The binder described here covers a patch of its target where helices meet the loops that connect them. The target is the YCII-related domain-containing protein from Janthinobacterium sp. AD80, and the patch is mixed in character. Nonpolar side chains (methionine, isoleucine, leucine) sit among charged ones (lysine, arginine, aspartate, glutamate), with glycines and an asparagine nearby. Such a surface can be met by burying greasy groups, by pairing charges, or by hydrogen bonding to side chains or to the backbone. Everything said here about structure and binding is a plausible guess from a structure prediction model; none of it was measured.

Target sequence: MNDYIIFMHDDTETPVDVATPAWDSYFAMLRASGRFCGGSSIDAGVCVHRSGQAREVTPHLSGYIRVQAESIDDAKRLLIGNPVLNAGGTLEIRELPQD

Starting binder sequence: SILKKKYIALFEKITKLVYANAGKASKKELDEIYDLQLDIIDELNKKEFKEAREDFKKLLDLVEKYLGPDDKEVRERVKEYREELKAIN

Here is the predicted structure of the unmutated complex.
Amino acid sequence: MNDYIIFMHDDTETPVDVATPAWDSYFAMLRASGRFCGGSSIDAGVCVHRSGQAREVTPHLSGYIRVQAESIDDAKRLLIGNPVLNAGGTLEIRELPQD
Amino acid sequence: SILKKKYIALFEKITKLVYANAGKASKKELDEIYDLQLDIIDELNKKEFKEAREDFKKLLDLVEKYLGPDDKEVRERVKEYREELKAIN
Repeated sequence: MNDYIIFMHDDTETPVDVATPAWDSYFAMLRASGRFCGGSSIDAGVCVHRSGQAREVTPHLSGYIRVQAESIDDAKRLLIGNPVLNAGGTLEIRELPQD
Repeated sequence: SILKKKYIALFEKITKLVYANAGKASKKELDEIYDLQLDIIDELNKKEFKEAREDFKKLLDLVEKYLGPDDKEVRERVKEYREELKAIN
């Protein structure tokens, strides 16, 4: 099992409301899978750099989930039922390397 | 679009049926179902409704085949969802 972070972007065709039955169903499925490792919405932030040459805050992020999966393809299957995916939004999967 | 919303509503019903009955299939069989579901959502997001419609038919066939042999209620839900699919224009 590998660790993945999945960023949900804000590029959906229509707004995706929070705290809906679709989100409740999705998180129920994720928790039942035993592979859900947490998540949160993502709001405004700042970048800090020692010399004051900070990069721009990463745009377009609305939230994340963390999952365990055997591969990226296996992680993609955990997106079935995700309201952002169903609304045509982008989901960005990245592996978190760990021992 | 109104048409995509109808397909998404059916997709969500099928997804709930699959998750409720996942214990009746092997991992390989479930991955085949899930991979087809990913194809469908990609087609719906691209508004490729002809392709999505054909893949919905295949999905319902797989759900019946893998989750339905020993479960009359699954087979009745699949019959219901085939009729819903047929009614989407």

The binder is a small protein of 89 residues, and its first two helices make the modelled contacts. On the first helix, Lys4 formed a salt bridge with target Glu13, Ile8 lay against target Asn86, and Thr15 and Tyr19 both touched target Met29. On the second, Asp31 and Asp35 paired with target Arg77, Tyr34 and Leu38 covered Arg77 and Ile80, and Gln37 also met Ile80. Farther along, Ile41 touched target Leu85 and Asn86, while Asn45 hydrogen-bonded to the backbone of Leu85 and Gly88. In the trials that follow, each change was made to the best design so far, called the working design. It replaced that design only if the calculation ranked it higher.

The first trial changed lysine 4 to glutamate, near the start of the first helix. The lysine had formed a salt bridge with target Glu13. The change was disfavored by the calculation, so the lysine stayed. The new glutamate sat close to Glu13 with the same negative charge, and repulsion in place of attraction is a likely reason. Binder Asn45 also lost its contacts with target Leu85 and Gly88 in this model.

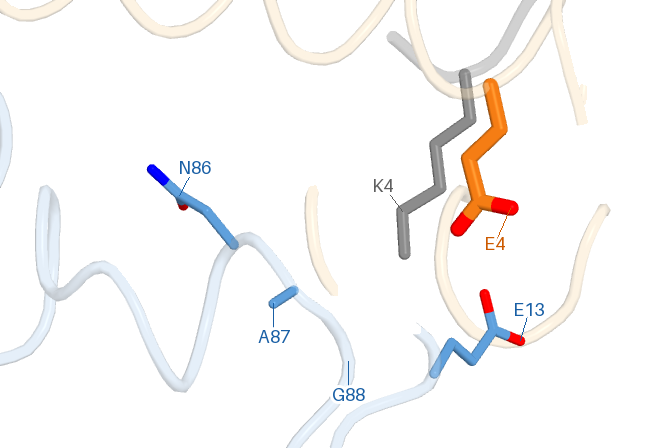
Lysine 4 to glutamate, with the old side chain in gray, the new one in orange, and target Glu13, Asn86, Ala87 and Gly88 in blue. The close-ups each come from a single predicted structure, whose polar contacts are dashed; only those that persist from model to model count as bonds in the text.

The second trial changed tyrosine 19 to tryptophan, on the first helix. The tyrosine had rested on target Met29 and hydrogen-bonded to the backbone of Ile80. The change was predicted to be advantageous, and tryptophan 19 entered the working design. The hydrogen bond was gone, but the larger side chain now touched target Ser25, Tyr26, Met29 and Gly81. The broader aromatic surface probably made up for the lost polar contact.

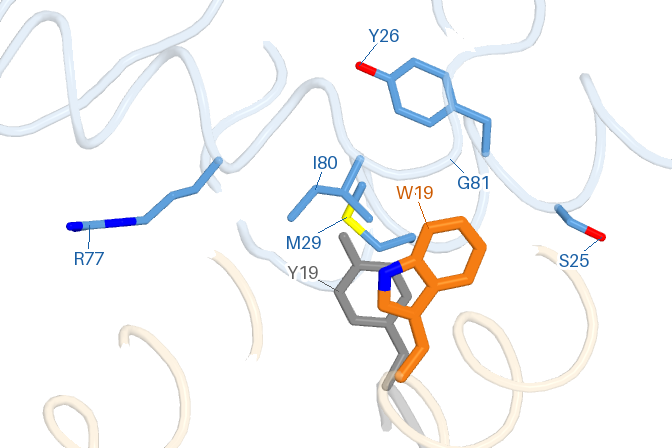
Tyrosine 19 to tryptophan, shown with target Ser25, Tyr26, Met29, Arg77, Ile80 and Gly81.

The third trial changed threonine 15 to alanine, one helical turn before Trp19. In the working design, this threonine made only slight contact with target Ile80 and Gly81. The calculation disfavored the change, and threonine was kept. Alanine was just as marginal, grazing Met29 and Ile80. Elsewhere, binder Glu12 gained a hydrogen bond to target Asn86 and Lys27 a salt bridge with Glu70, while Trp19 lost its contacts with Ser25, Tyr26 and Gly81. That loss beside the changed residue may explain the result.

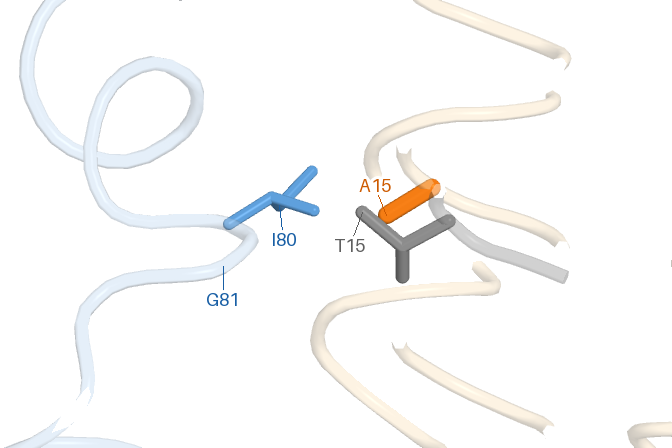
Threonine 15 to alanine, shown with target Ile80 and Gly81.

The fourth trial changed phenylalanine 11 to glutamine, on the first helix. The phenylalanine had only brushed target Ile80 and Asn86. The change was predicted to be tolerated, with no clear difference either way, so the working design stayed as it was. Glutamine made no steady contact with the target. Since the phenylalanine had contributed little there, little was probably lost, although Ile41 and Asn45 each gave up a contact as well.

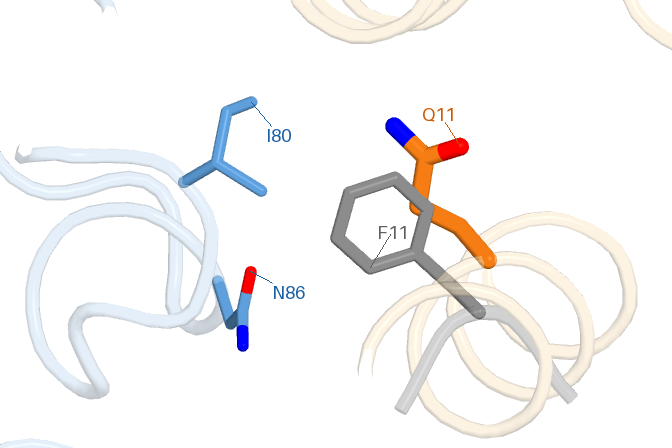
Phenylalanine 11 to glutamine, shown with target Ile80 and Asn86.

The fifth trial changed asparagine 45 to serine, toward the far end of the second helix. The asparagine had hydrogen-bonded to the backbone of target Leu85 and lain against Gly88. The change was predicted to be damaging and was not carried forward. Serine made no steady contact with the target, and binder Ile8 and Ile41 both lost their contact with Asn86. The shorter side chain may simply not have reached the backbone.

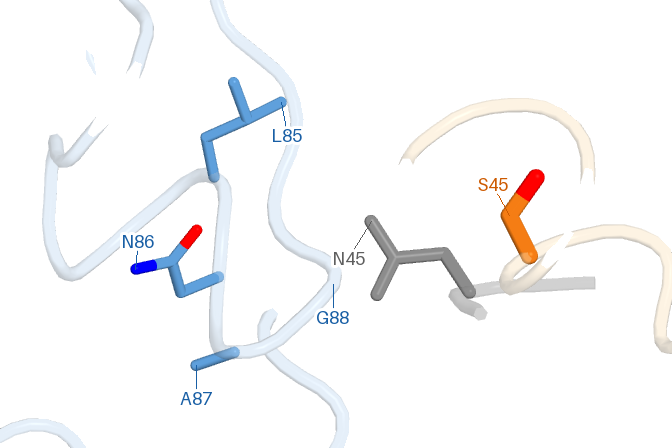
Asparagine 45 to serine, shown with target Leu85, Asn86, Ala87 and Gly88.

The sixth trial changed leucine 38 to glutamate, in the middle of the second helix. The leucine had covered target Lys76, Arg77 and Ile80. This change was tolerated, ranking about level with the working design, which kept its leucine. The glutamate formed a salt bridge with Arg77 and still touched Ile80, though Asp31 lost its own packing against Arg77. The new attraction between opposite charges may have offset the lost nonpolar contact.

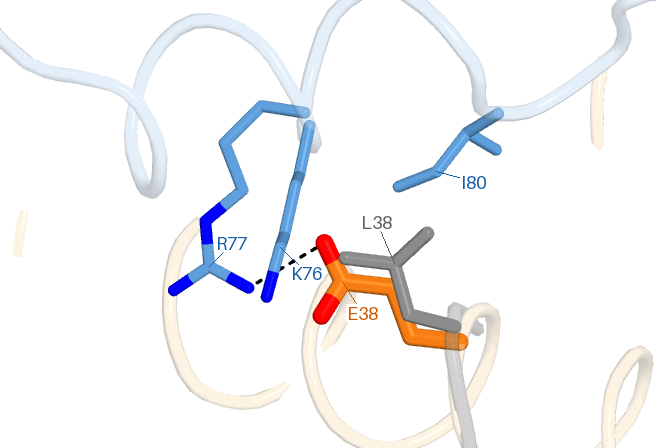
Leucine 38 to glutamate, shown with target Lys76, Arg77 and Ile80.

The seventh trial tried the same position differently, changing leucine 38 to tyrosine. The starting contacts were again target Lys76, Arg77 and Ile80. The calculation disfavored this version, and leucine remained. Tyrosine did find partners: it touched Lys76, Ile80 and Leu85 and hydrogen-bonded to the backbone of Lys76. But Trp19 shifted away from Ser25, Tyr26 and Gly81 toward target Leu30 and Leu78. The bulkier ring may have disturbed its surroundings more than its own contacts repaid.

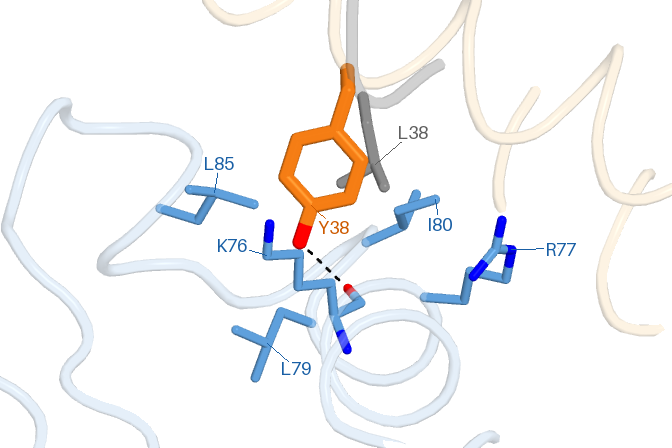
Leucine 38 to tyrosine, shown with target Lys76, Arg77, Leu79, Ile80 and Leu85.

The eighth trial changed glutamine 37 to tyrosine, next to Leu38 on the second helix. The glutamine had lain against target Ile80. The change was predicted to be severely damaging, and glutamine was retained. The model did not settle on a trustworthy placement of the binder, so there are no new contacts to interpret. A large aromatic ring may be too bulky for this spot, but that is only an inference from size.

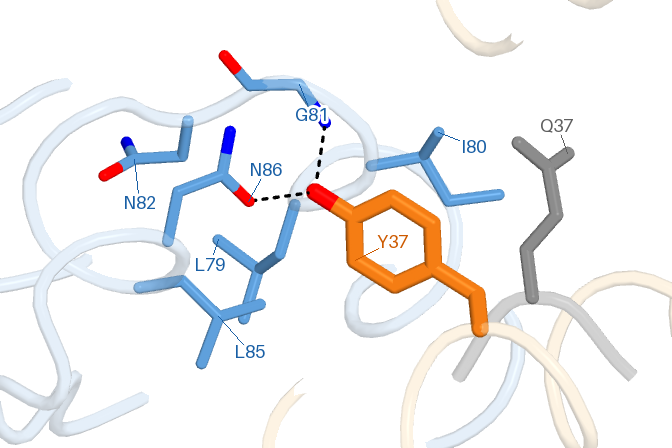
Glutamine 37 to tyrosine, shown with target Leu79, Ile80, Gly81, Asn82, Leu85 and Asn86.

The ninth trial changed tyrosine 34 to tryptophan, on the second helix. The tyrosine had rested on target Arg77 and Ile80. The change was disfavored, leaving the working design with its tyrosine. Tryptophan touched the same two target residues, so the contacts do not explain the drop. Extra bulk is one possible cause.

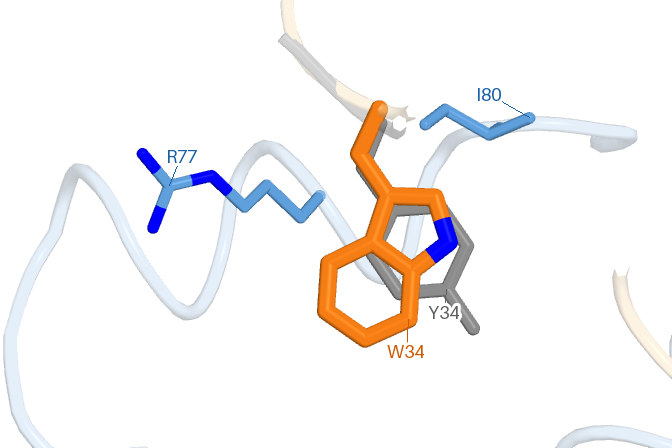
Tyrosine 34 to tryptophan, shown with target Arg77 and Ile80.

The tenth trial returned to position 19 and changed tryptophan 19 to arginine. The tryptophan was touching target Ser25, Tyr26, Met29 and Gly81. The calculation disfavored arginine, and tryptophan held its place. The arginine kept Met29 and hydrogen-bonded to the backbone of Ile80, much as the original tyrosine had done. What it lacked was the wide aromatic surface, which is a reasonable explanation for the lower ranking.

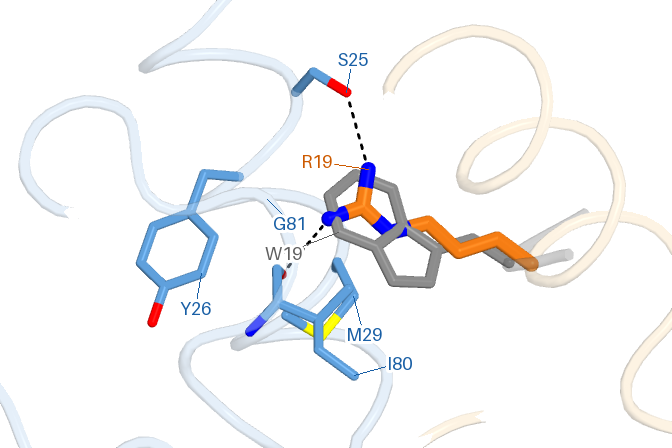
Tryptophan 19 to arginine, shown with target Ser25, Tyr26, Met29, Ile80 and Gly81.

The eleventh trial changed tyrosine 34 to leucine. The tyrosine was still in contact with target Arg77 and Ile80. This change was favored by the calculation, and leucine 34 joined tryptophan 19 in the working design. Leucine met the same two target residues. Around it, Thr15 now touched Ile80, and Trp19 hydrogen-bonded to the backbone of Ile80 while letting go of Ser25 and Tyr26. A smaller nonpolar side chain may have let its neighbors settle closer to Ile80.

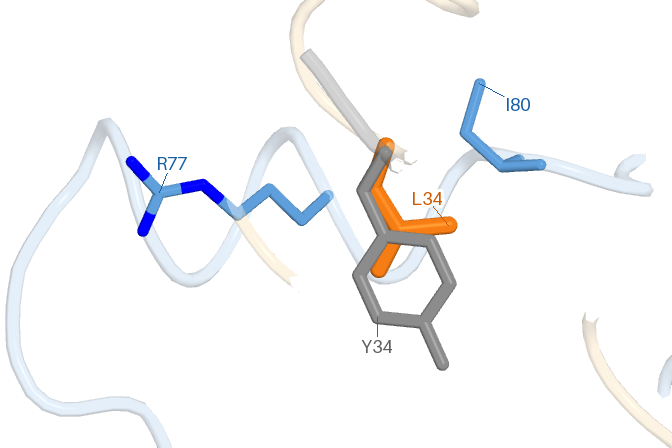
Tyrosine 34 to leucine, shown with target Arg77 and Ile80.

The twelfth trial changed threonine 15 to aspartate. In the updated working design, the threonine lay against target Ile80. The change was predicted to be severely damaging, and the threonine stayed. No reliable placement emerged from the model, so the contacts cannot be compared. A negative charge facing a nonpolar isoleucine is a plausible source of trouble.

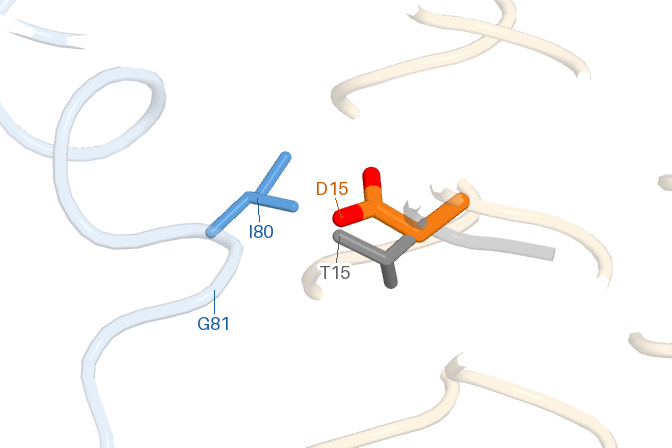
Threonine 15 to aspartate, shown with target Ile80 and Gly81.

The thirteenth trial changed leucine 34 to methionine. The leucine was covering target Arg77 and Ile80. Methionine was disfavored, so the working design did not change. It touched the same pair, and Ile8 and Asn45 even gained contacts with target Asn86 and the Leu85 backbone. Against that, Trp19 lost its hydrogen bond at Ile80, and Lys27 lost a salt bridge with target Asp74. Those losses may have outweighed the gains, though the direct contacts alone do not show why.

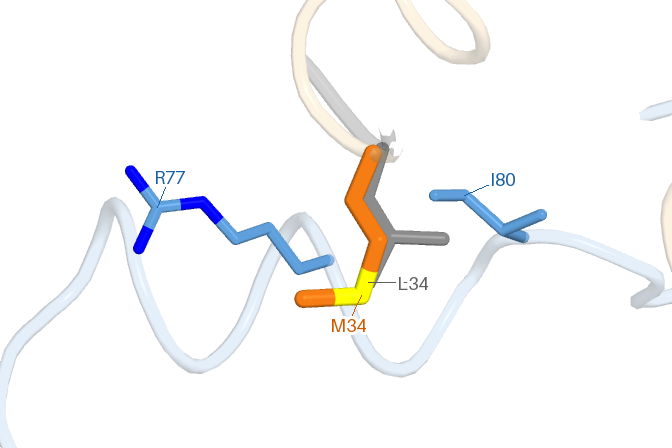
Leucine 34 to methionine, shown with target Arg77 and Ile80.

The fourteenth trial changed tryptophan 19 to asparagine. The tryptophan now rested on target Met29 and hydrogen-bonded to the backbone of Ile80. The change was strongly disfavored by the calculation and was dropped. The model gave no dependable pose to examine. Asparagine is small and polar, so it probably could not replace the broad nonpolar surface beside Met29.

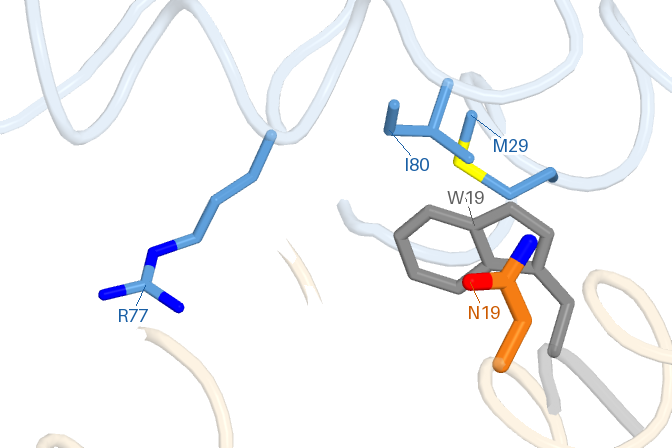
Tryptophan 19 to asparagine, shown with target Met29, Arg77 and Ile80.

The fifteenth trial changed threonine 15 to isoleucine. The threonine had been touching target Ile80. Despite the similar shape of the two side chains, the change was predicted to be severely damaging, and threonine was kept. Isoleucine actually touched more of the target, reaching both Met29 and Ile80. Yet Trp19 lost its hydrogen bond to the Ile80 backbone and Lys27 its salt bridge with Asp74. The added bulk may have upset the arrangement around it.

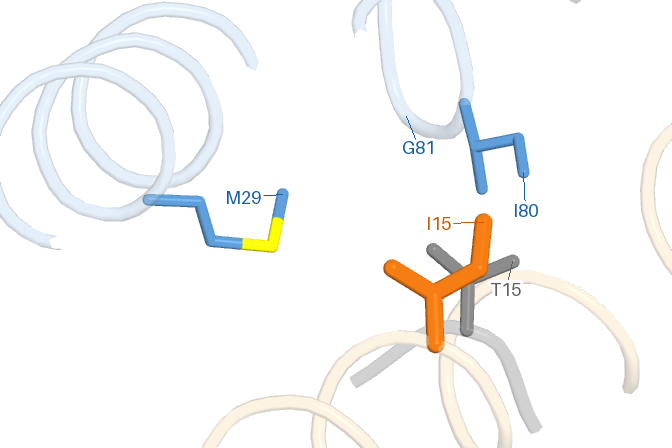
Threonine 15 to isoleucine, shown with target Met29, Ile80 and Gly81.

The sixteenth trial changed asparagine 45 to histidine. In the working design, the asparagine now made only faint contact with target Glu13, Leu85 and Gly88. The change was predicted to be advantageous, and histidine 45 was carried forward alongside tryptophan 19 and leucine 34. Histidine hydrogen-bonded to the backbone of Leu85, Asn86 and Gly88 and also lay against Gly88. A larger side chain that is still polar probably suits this stretch of backbone.

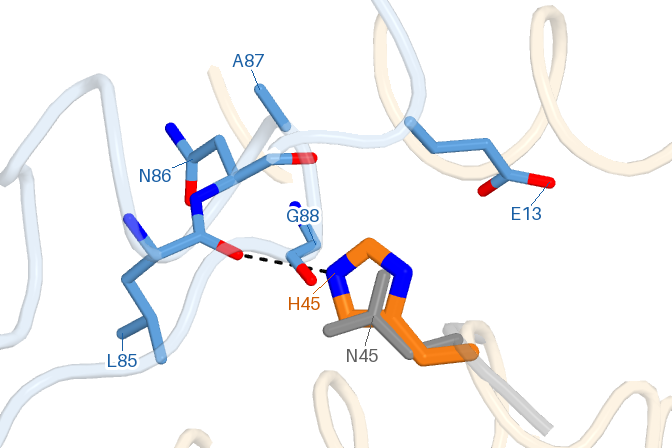
Asparagine 45 to histidine, shown with target Glu13, Leu85, Asn86, Ala87 and Gly88.

The seventeenth trial changed leucine 34 to isoleucine, a side chain of the same size but branched closer to the backbone. The leucine was touching target Arg77 and Ile80. The change was strongly disfavored, and leucine stayed. Isoleucine touched the same two residues, and Glu12 gained a hydrogen bond to Asn86, so the contacts do not account for the loss. Branching near the backbone is generally less comfortable in a helix, which may have contributed.

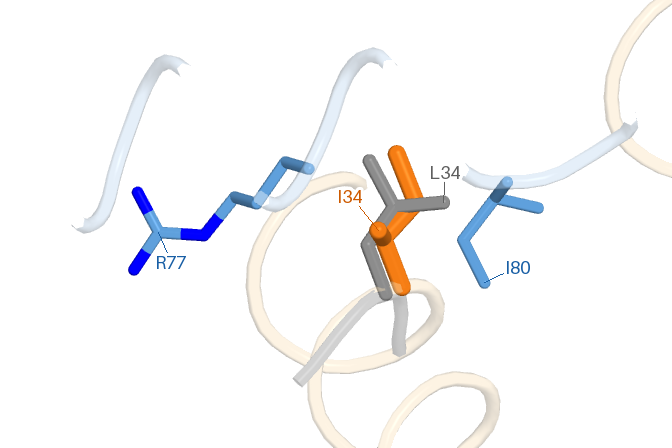
Leucine 34 to isoleucine, shown with target Arg77 and Ile80.

The eighteenth trial changed threonine 15 to alanine, the same change as in the third trial but now alongside leucine 34 and histidine 45. The threonine was resting on target Ile80. This time it was tolerated, with no clear gain or loss, and the working design kept its threonine. Alanine only skimmed Ile80 and Gly81, while Glu12 gained a hydrogen bond to Asn86. That gain may have balanced the weaker contact.

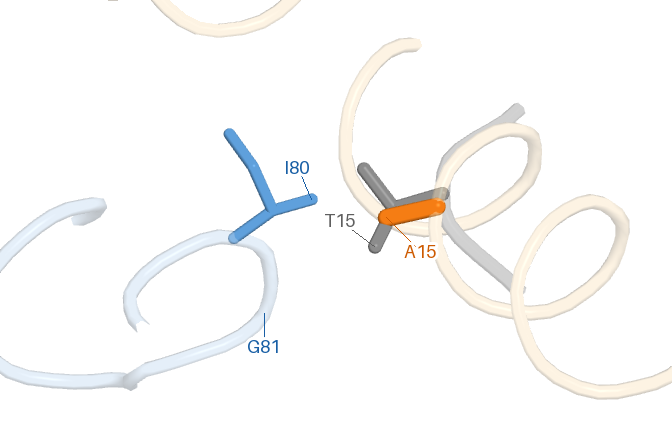
Threonine 15 to alanine in the updated working design, shown with target Ile80 and Gly81.

The nineteenth trial changed glutamate 12 to alanine, on the first helix. The glutamate had made only slight contact with target Asn86. The change was predicted to be tolerated, and the working design was left unaltered. Alanine touched Asn86 just as lightly, so removing the charge and length apparently cost little at this position.

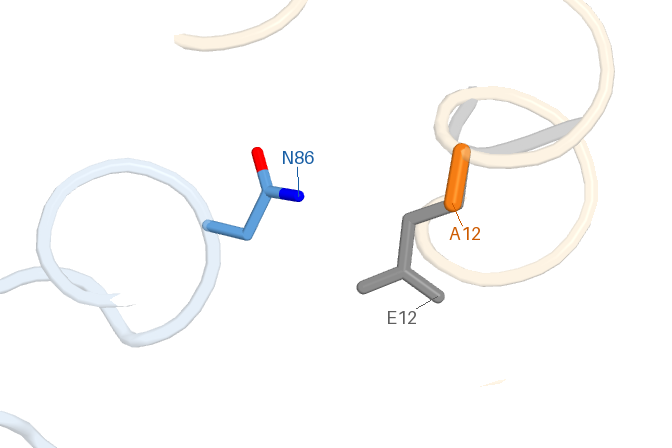
Glutamate 12 to alanine, shown with target Asn86.

The best design overall was therefore the one from the sixteenth trial, carrying tryptophan 19, leucine 34 and histidine 45. The calculation strongly favored it over the starting design, and its modelled interface was confident.

Best binder sequence: SILKKKYIALFEKITKLVWANAGKASKKELDEILDLQLDIIDELHKKEFKEAREDFKKLLDLVEKYLGPDDKEVRERVKEYREELKAIN

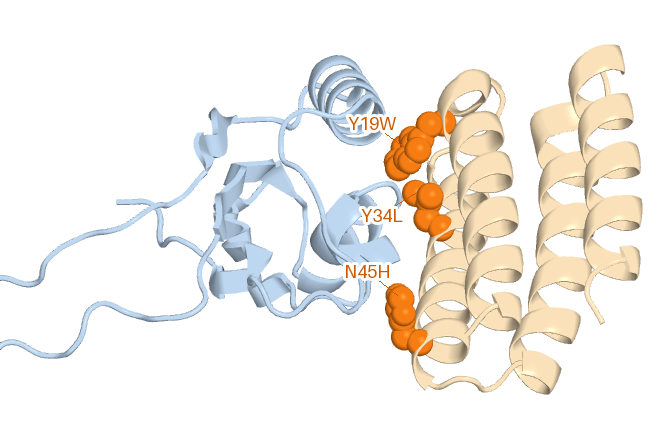
The whole complex, with the target in pale blue, the binder in pale orange, and the side chains that differ from the starting design as orange spheres.

What does this target want from a binder? Around Met29 and Ile80, the predictions favor a broad aromatic side chain at binder position 19. Tryptophan ranked above tyrosine and arginine, and far above asparagine. Position 15, close by, favors something small and uncharged: threonine served best, alanine ranged from worse to neutral depending on the rest of the design, and both isoleucine and aspartate were predicted to be severely damaging.

Over Arg77 and Ile80, position 34 favors leucine specifically. Tyrosine, tryptophan, methionine and isoleucine all ranked lower, even where they touched the same residues, so a matching list of contacts is no guarantee. At position 38, leucine or glutamate is acceptable, but tyrosine is not favored. Position 37 is best left as glutamine rather than tyrosine. Asp31 and Asp35 form modelled salt bridges with Arg77, and Lys27 forms one with Asp74. These were never varied, so their importance is only inferred.

At the other end of the patch, position 45 favors a polar side chain that can reach the backbone from Leu85 to Gly88. Histidine ranked above asparagine, and asparagine above serine. Position 4 favors a positive charge opposite Glu13, and a negative one there should be avoided. Positions 11 and 12 appear more forgiving, since the single substitution tried at each made little difference. Overall, the predictions favor aromatic surface near Met29, compact side chains beside it, a well-fitted leucine over Arg77 and Ile80, opposite charges where the target is charged, and a reaching polar group at the Leu85 to Gly88 backbone.